Nanobody designs against an Enterobius vermicularis C-type lectin domain-containing protein

Target sequence: KQQAANCSYPHISVPEIPACYFEVKETGNYSEVSNRCQEHGMHVASVLSKKENDFLLTFLMGKYGNSFEHFLGLTEQGTWEDGSPVSFINGSSRCNVALTRFGWKCRMYTEHSAICKRIKVD

Starting nanobody, numbered sequentially along the chain: QVQLVESGGGLVQAGGSLRLSCAASGYIDKFYYMGWFRQAPGKEREGVAAMLIGFNALLYADSVKGRFTISRDKGKNTVYLQMDSLKPEDTATYYCAAYEPTGWYTVYFHWGQGTQVTVSS

This is the structural model for those sequences.
């Protein structure tokens, strides 16, 4: 019943994951897409479990098929932009990474779409 | 070895409705995704509507939101796409698609053969 738990259009959620998501479709470098996430009250997404990774992969595969790369919120220091503890890694780390159908890949100095996330309280 | 068979395509006037169905011939409880892509001549194949079965969620492309409805008949392992208020730009070959992850990263789609939807003005 918390207001922070609701995700209204254009944000999305699924029952099993306590977060709201938004896709930044316009490509940019990490800083640019991070700013766009902040305009929605979000951070570039942390990924804290295999289930969350599977959801995001399924979501992007379902929209684009095989052809997508979207920034996740891993910083060059190997931390999540939103401050969450690093509890799950599915590929490269200690770089800005994009989620791809082959796992997380370093994508430094290139432009991509992004997944934004806000963690639901409680 | 899952096979997907689409049906329900055809010719319809703008403003009309069609209902597509996709029957899976195998056991599908392990799919993360079952849904629809479409491809018009000269365009890339795009996702239209999907059930994220493992996540209890539905997704729709912005262009069809509010007009198309995806649903499932659990008794027949069948997914339906109800298409209302059809527009000429909905003209395309519609493909049923399903996938289950195998391993961490590799995704393998199963595709139907496609069914043509033509919306005349």
């Amino acid at each position: 019943k918390q207001q922070a738990a609701n995700c209204s259009y254009p944000h999305i959620s699924v029952p099993e994951i306590p977060a709201c998501y938004f896709e930044v479709k316009e490509t940019g470098n990490y800083s640019e897409v991070s700013n766009r996430c902040q305009e929605h009250g979000m951070h570039v997404a942390s990924v804290l479990s295999k289930k969350e990774n599977d959801f995001l992969l399924t979501f992007l595969m379902g929209k684009y098929g095989n052809s997508f790369e979207h920034f996740l919120g891993l910083t060059e220091q190997g931390t999540w932009e939103d401050g969450s503890p690093v509890s799950f890694i599915n590929g490269s780390s200690r770089c800005n990474v994009a989620l791809t159908r082959f796992g997380w890949k370093c994508r430094m100095y290139t432009e991509h779409s992004a997944i934004c996330k806000r963690i639901k309280v409680d | 070895q899952v096979q997907l068979v689409e049906s329900g395509g055809g010719l319809v006037q703008a403003g009309g409705s069609l209902r597509l169905s996709c029957a899976a011939s195998g056991y599908i409880d392990k799919f993360y995704y079952m849904g629809w892509f479409r491809q018009a001549p000269g365009k890339e194949r795009e996702g239209v509507a999907a059930m994220l079965i493992g996540f209890n969620a539905l997704l729709y492309a912005d262009s069809v939101k509010g007009r198309f409805t995806i649903s499932r008949d659990k008794g027949k392992n069948t997914v339906y796409l109800q298409m209302d208020s059809l527009k000429p730009e909905d003209t395309a070959t519609y493909y049923c698609a399903a996938y289950e992850p195998t391993g961490w990263y590799t995704v393998y789609f199963h595709w139907g053969q496609g069914t043509q939807v033509t919306v005349s003005s």

All structures and gains or losses in binding described here came from a computer model's assessment of each variant's interface, and none was measured.

1. With p.Tyr32Asp/p.Leu52Val, in CDR1 and CDR2, the nanobody was expected to be a far weaker binder than the starting template. Tyr32 had hydrogen-bonded to target Asp54 and rested against it and Thr58, while Leu52 had grazed target Phe55 and Thr58. The variant could not be placed reliably. Replacing a ring with a carboxylate near target Asp54 may have caused repulsion, although the shorter Val52 could also have contributed. The template was kept.

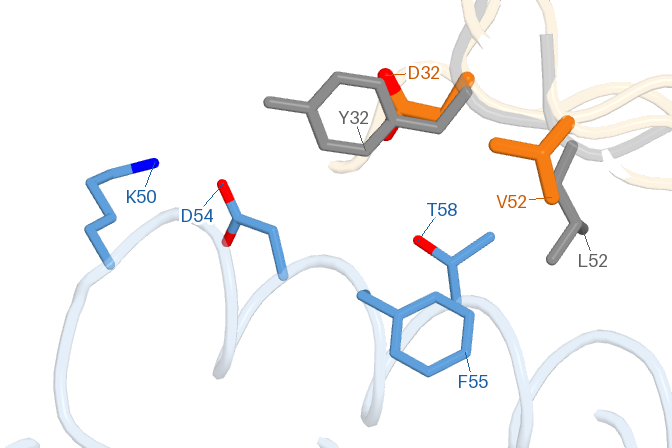
p.Tyr32Asp/p.Leu52Val laid onto the template's pose near target Lys50, Asp54, Phe55 and Thr58, with old side chains gray, new ones orange and target residues blue. Each close-up shows one of several predicted models, with close polar atoms joined by dashes; the description keeps to bonds found in a majority of the models.

2. The pair p.Tyr33Phe/p.Tyr105Ser, in CDR1 and CDR3, left predicted binding about the same. Phe33 kept tyrosine's contact with target Gly62 and also reached Thr58. Ser105 gave up the ring's packing on target Gly103 and only brushed Arg101 and Phe102. Neither the hydroxyl at 33 nor the ring at 105 seemed essential, and the template stayed as it was.

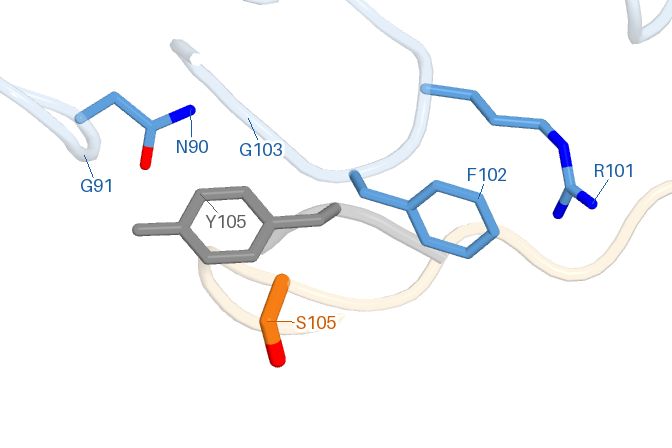
p.Tyr105Ser with target Asn90, Arg101, Phe102 and Gly103.

3. The predicted effect of p.Trp104Tyr, in CDR3, was neutral. Tryptophan had lain against target Lys50, on a helix, and Phe88, in a loop. The smaller tyrosine retained only Lys50, which suggested that reaching Phe88 added little. The change was not adopted.

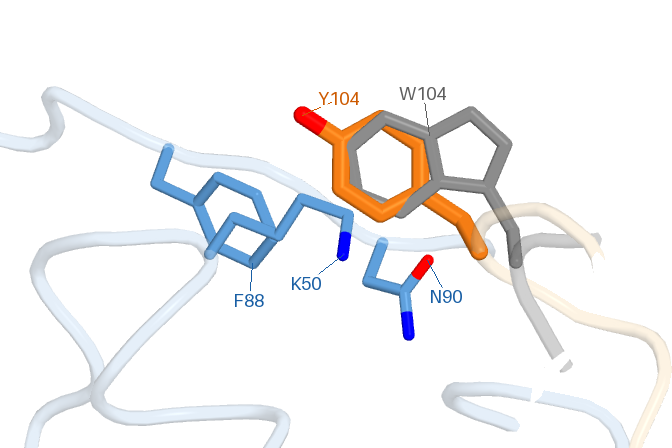
p.Trp104Tyr with target Lys50, Phe88 and Asn90.

4. Combining p.Trp104Asn/p.Tyr105Phe in CDR3 made no appreciable difference to predicted binding. Asn104 found no lasting partner, but Phe105 left target Gly103 for Lys50, Phe88 and Asn90, the patch Trp104 had largely covered. Binder Tyr99 also lost its contact with target Met61. One aromatic ring apparently could stand in for its neighbor, and the template was retained.

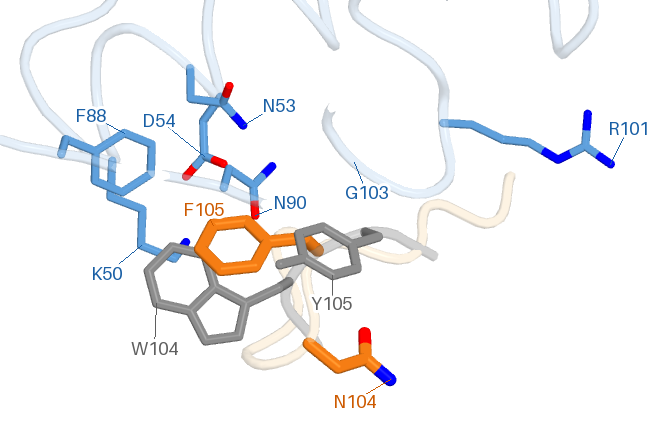
p.Trp104Asn/p.Tyr105Phe with target Lys50, Phe88, Asn90 and Gly103.

5. The design carrying p.Gly54Lys/p.Phe109Met, in CDR2 and CDR3, was expected to be a stronger binder. Gly54 had skimmed target Glu16, yet Lys54 made no persistent contact, so there was no salt bridge to credit. Met109 stayed against target Met61 but lost phenylalanine's contact with Gly65. Elsewhere, framework Phe37 gained packing on target Tyr64, and binder Val107 formed a backbone-to-backbone hydrogen bond with target Arg101. A flexible methionine may have let the nanobody settle differently, but neither change was tested alone. This design became the template.

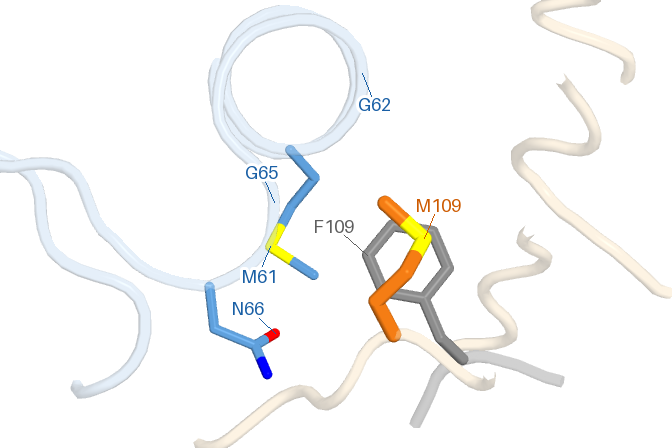
p.Phe109Met with target Met61, Gly62, Gly65 and Asn66.

6. In CDR2 and CDR3, p.Phe55Tyr/p.Tyr99Ala was predicted to diminish binding sharply. Binder Phe55 had sat against Asp54, Phe55 and Thr58 of the target helix, and Tyr99 against target Thr58 and Met61. No dependable pose remained. Alanine removed most of one packing surface, while tyrosine added a hydroxyl that would need a polar partner if buried. Either could have been responsible, and both were dropped.

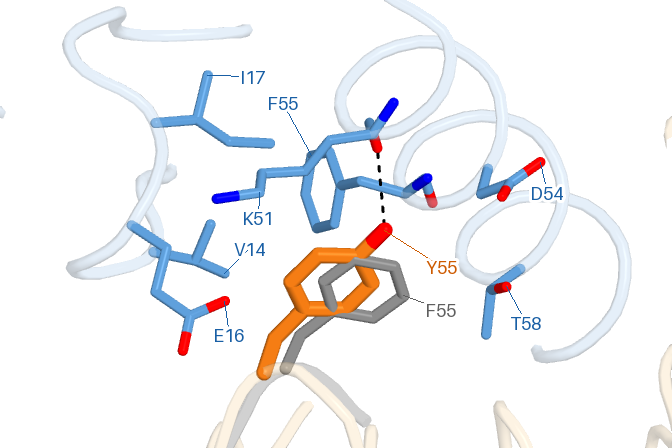
p.Phe55Tyr with target Val14, Asp54, Phe55 and Thr58.

7. For p.Tyr33Asp/p.Tyr108Thr, in CDR1 and CDR3, the predicted effect was strongly negative. Tyr33 had covered target Gly62, whereas Tyr108 had only light contact with target Met61 and Arg101. The model found no convincing arrangement for the variant. A carboxylate facing this uncharged stretch of helix could have been costly to strip of water, though Tyr108 may also have supported its own loop. The template was unchanged.

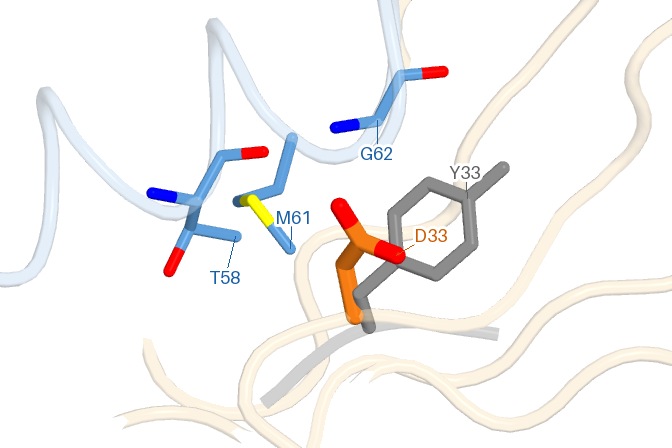
p.Tyr33Asp with target Thr58, Met61 and Gly62.

8. A far weaker binder was expected from p.Phe55His/p.Tyr99Thr, in CDR2 and CDR3. The template's rings had packed along the target helix from Asp54 to Met61, and without them the binding mode was uncertain. Histidine is smaller and more polar than phenylalanine, and threonine lacks tyrosine's reach. As in design 6, the loss of broad nonpolar contact was a plausible cause, but the two positions could not be separated. Neither change was kept.

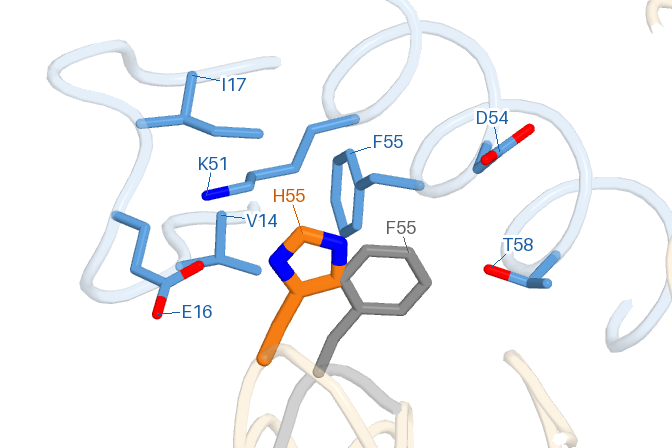
p.Phe55His with target Val14, Asp54, Phe55 and Thr58.

9. Predicted binding fell steeply with p.Tyr32Leu/p.Phe55Tyr, in CDR1 and CDR2. Both original rings had leaned on target Asp54, with binder Phe55 also meeting target Phe55 and Thr58, and the variant had no trustworthy pose. Tyr55 had now appeared in two such designs, this time with Tyr99 intact, which raised suspicion of its hydroxyl. Losing the ring at 32 remained another explanation. The template stood.

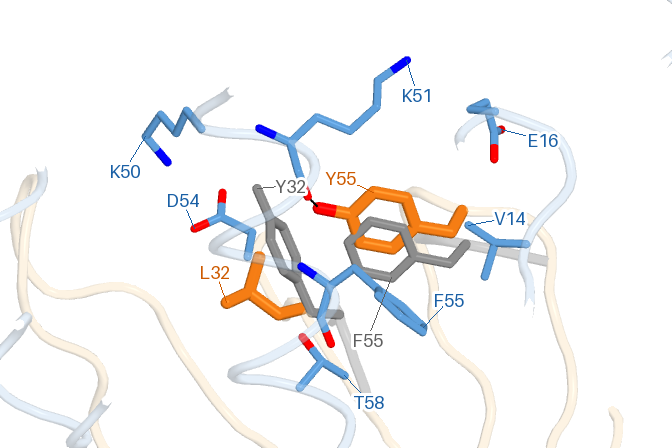
p.Tyr32Leu/p.Phe55Tyr with target Lys51, Asp54, Phe55 and Thr58.

10. The changes p.Tyr33Arg/p.Leu59Phe, in CDR1 and CDR2, were predicted to diminish binding greatly. Tyr33 had lain over target Gly62 and binder Leu59 against target Phe59, but the new design could not be docked with any certainty. Arginine brought length and charge toward an uncharged surface, and the larger ring at binder position 59 may have crowded the helix. With the cause unresolved, both were discarded.

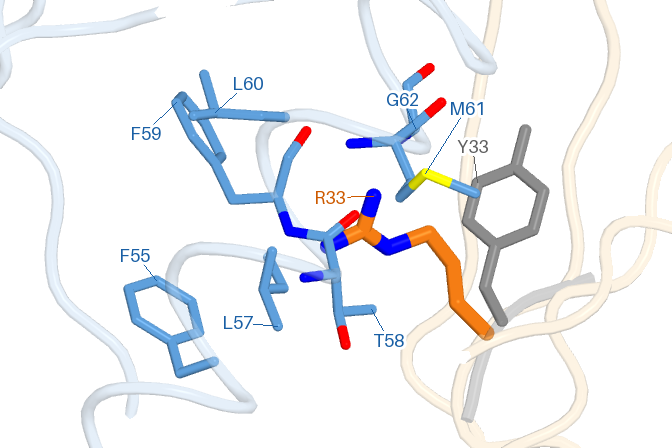
p.Tyr33Arg laid onto the template's pose, with target Thr58, Phe59, Met61 and Gly62.

11. On its own, p.Tyr33Ser in CDR1 was predicted to boost binding. Where tyrosine had packed on target Gly62, serine made only glancing contact with it and Thr58. Binder Leu59 gained target Lys63 and Met109 reached target Gly65, although Val107 lost its backbone hydrogen bond to target Arg101. A ring at 33 had been tolerated, but a small, uncharged residue probably let the surrounding side chains fit the helix better. Ser33 entered the template.

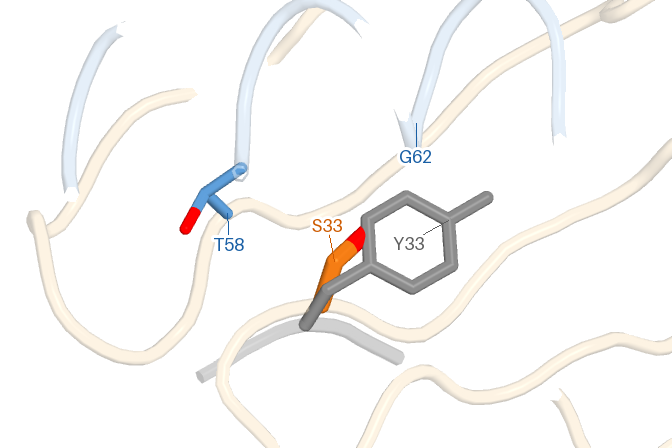
p.Tyr33Ser with target Thr58 and Gly62.

12. The predicted effect of p.Tyr99Trp/p.Pro101Ile, both in CDR3, was positive. Trp99 kept tyrosine's contacts with target Thr58 and Met61, extended to Gly62 and hydrogen-bonded to the Thr58 backbone, as an indole NH can to a carbonyl. Pro101 had made no consistent contact, whereas Ile101 rested on target Asp54 and Leu57. Binder Leu52 gained target Phe59 and Trp104 gained target Phe88. Meanwhile, Tyr32 lost target Asp54, and binder Phe37 and Leu59 lost their packing on target Lys63. Fuller nonpolar coverage of the helix likely outweighed those losses, though the gain belonged to the pair. Both changes were carried forward.

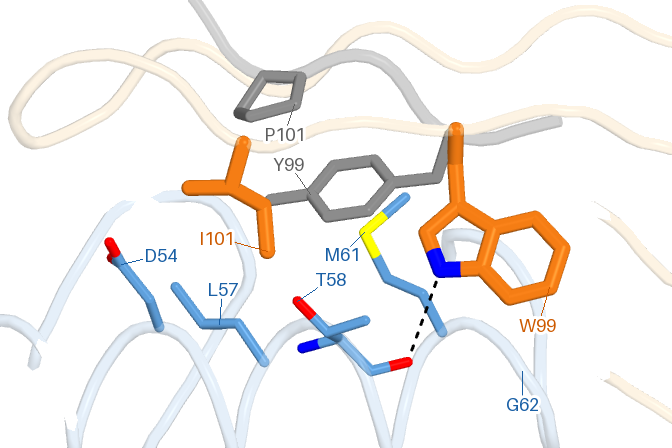
p.Tyr99Trp/p.Pro101Ile with target Asp54, Leu57, Thr58, Met61 and Gly62.

13. With p.Phe55Leu/p.Gly103Arg, in CDR2 and CDR3, the nanobody was expected to be a much weaker binder. Its Phe55 had spanned target Val14, Asp54, Phe55 and Thr58, and the backbone of its Gly103 had hydrogen-bonded to target Lys50. No reliable complex emerged. Leucine is hydrophobic but lacks the flat ring, while arginine put a positive charge near target Lys50 and removed glycine's backbone freedom. Either might have disrupted the fit, and the template was kept.

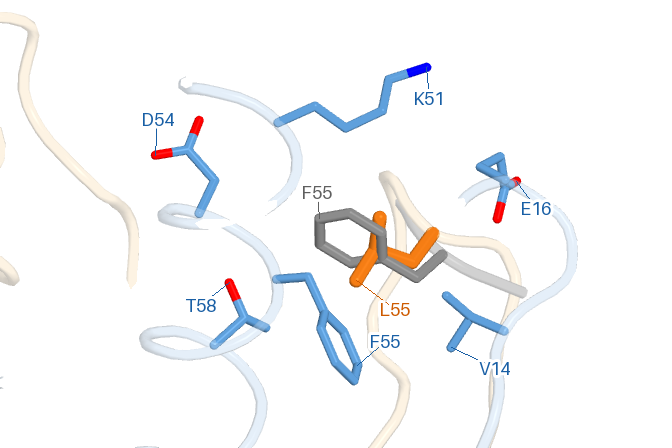
p.Phe55Leu with target Val14, Asp54, Phe55 and Thr58.

14. Removing the CDR1 side chain with p.Ser33Gly was predicted to boost binding further. Glycine, like serine, only grazed target Thr58, but neighboring Tyr32 now packed on target Asp54 and Thr58. The benefit therefore seemed indirect, with extra room or flexibility letting that ring return to the helix. Gly33 joined the template.

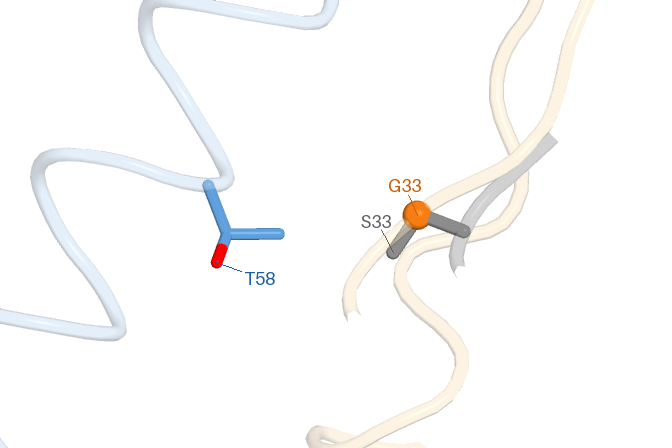
p.Ser33Gly with target Thr58.

15. The combination p.Gly33Ser/p.Phe55Gly, in CDR1 and CDR2, had a strongly negative predicted effect. Gly33 had scarcely met target Thr58, while binder Phe55 had bridged target Val14 and the helix at Asp54, Phe55 and Thr58. The variant's placement was unreliable. Because restoring Ser33 simply recreated design 12, which had a well-defined pose, that loss could be traced to Gly55. This was the clearest evidence that the ring anchored the interface, and the template stayed.

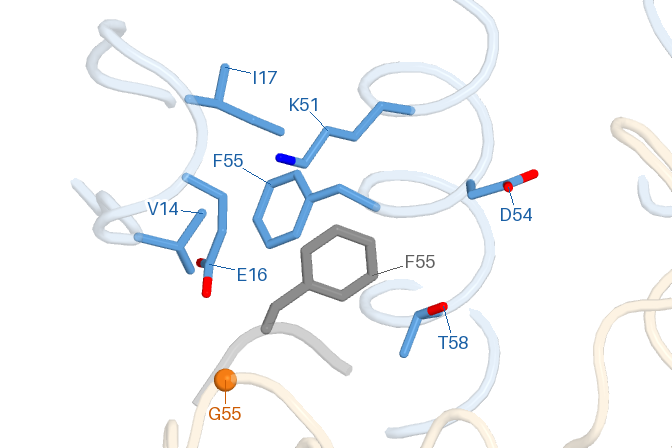
p.Phe55Gly laid onto the template's pose, with target Val14, Asp54, Phe55 and Thr58.

16. In CDR3, p.Trp104Val was predicted neither to boost nor to diminish binding appreciably. Tryptophan had packed on target Lys50, whereas valine held no stable contact, and binder Gly103 lost its backbone hydrogen bond to that lysine. Binder Tyr105 moved onto target Lys50 and Phe88, apparently compensating as Phe105 had in design 4. The change was not taken up.

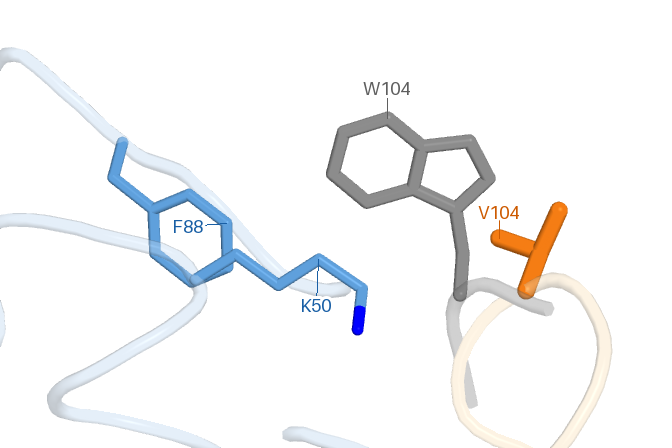
p.Trp104Val with target Lys50 and Phe88.

Design 14 was the best overall, carrying p.Tyr33Gly/p.Gly54Lys/p.Tyr99Trp/p.Pro101Ile/p.Phe109Met. It was expected to be a far stronger binder than the starting nanobody, and its interface was modelled with confidence.

Final sequence: QVQLVESGGGLVQAGGSLRLSCAASGYIDKFYGMGWFRQAPGKEREGVAAMLIKFNALLYADSVKGRFTISRDKGKNTVYLQMDSLKPEDTATYYCAAWEITGWYTVYMHWGQGTQVTVSS

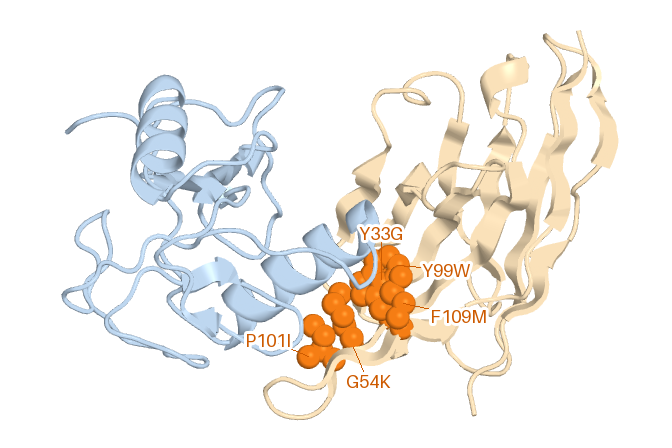
The whole final complex, with the target pale blue, the binder pale orange and side chains that differ from the start shown as orange spheres.

The predictions favored a binder that covered the target's helical surface from Asp54 to Tyr64 with aromatic and nonpolar side chains. Phenylalanine at binder position 55, between target Val14 and the helix, was the best-supported requirement: every design that replaced it fared far worse, though each carried a second change. Tyr32 over target Asp54 and Thr58 also appeared worth keeping. The favored CDR3 had Trp99 across target Thr58, Met61 and Gly62, paired with Ile101 against target Asp54 and Leu57. Position 33 did best with a small, uncharged residue, glycine above all.

Around this core, binder Leu52 and Leu59 met target Thr58 and Phe59, Val107 and Met109 met target Met61, and framework Phe37 covered target Gly62, Tyr64 and Gly65. Hydrogen bonds linked binder Asn56 to target Glu16 and the backbone of binder Gly47 to that of target Lys63. Positions 104 and 105 were forgiving, although every variant there kept a ring at one of them. On the evidence of paired changes, the predictions argued against charge at binder positions 32, 33 and 103, small residues at 99, and even conservative replacements of the binder's Phe55.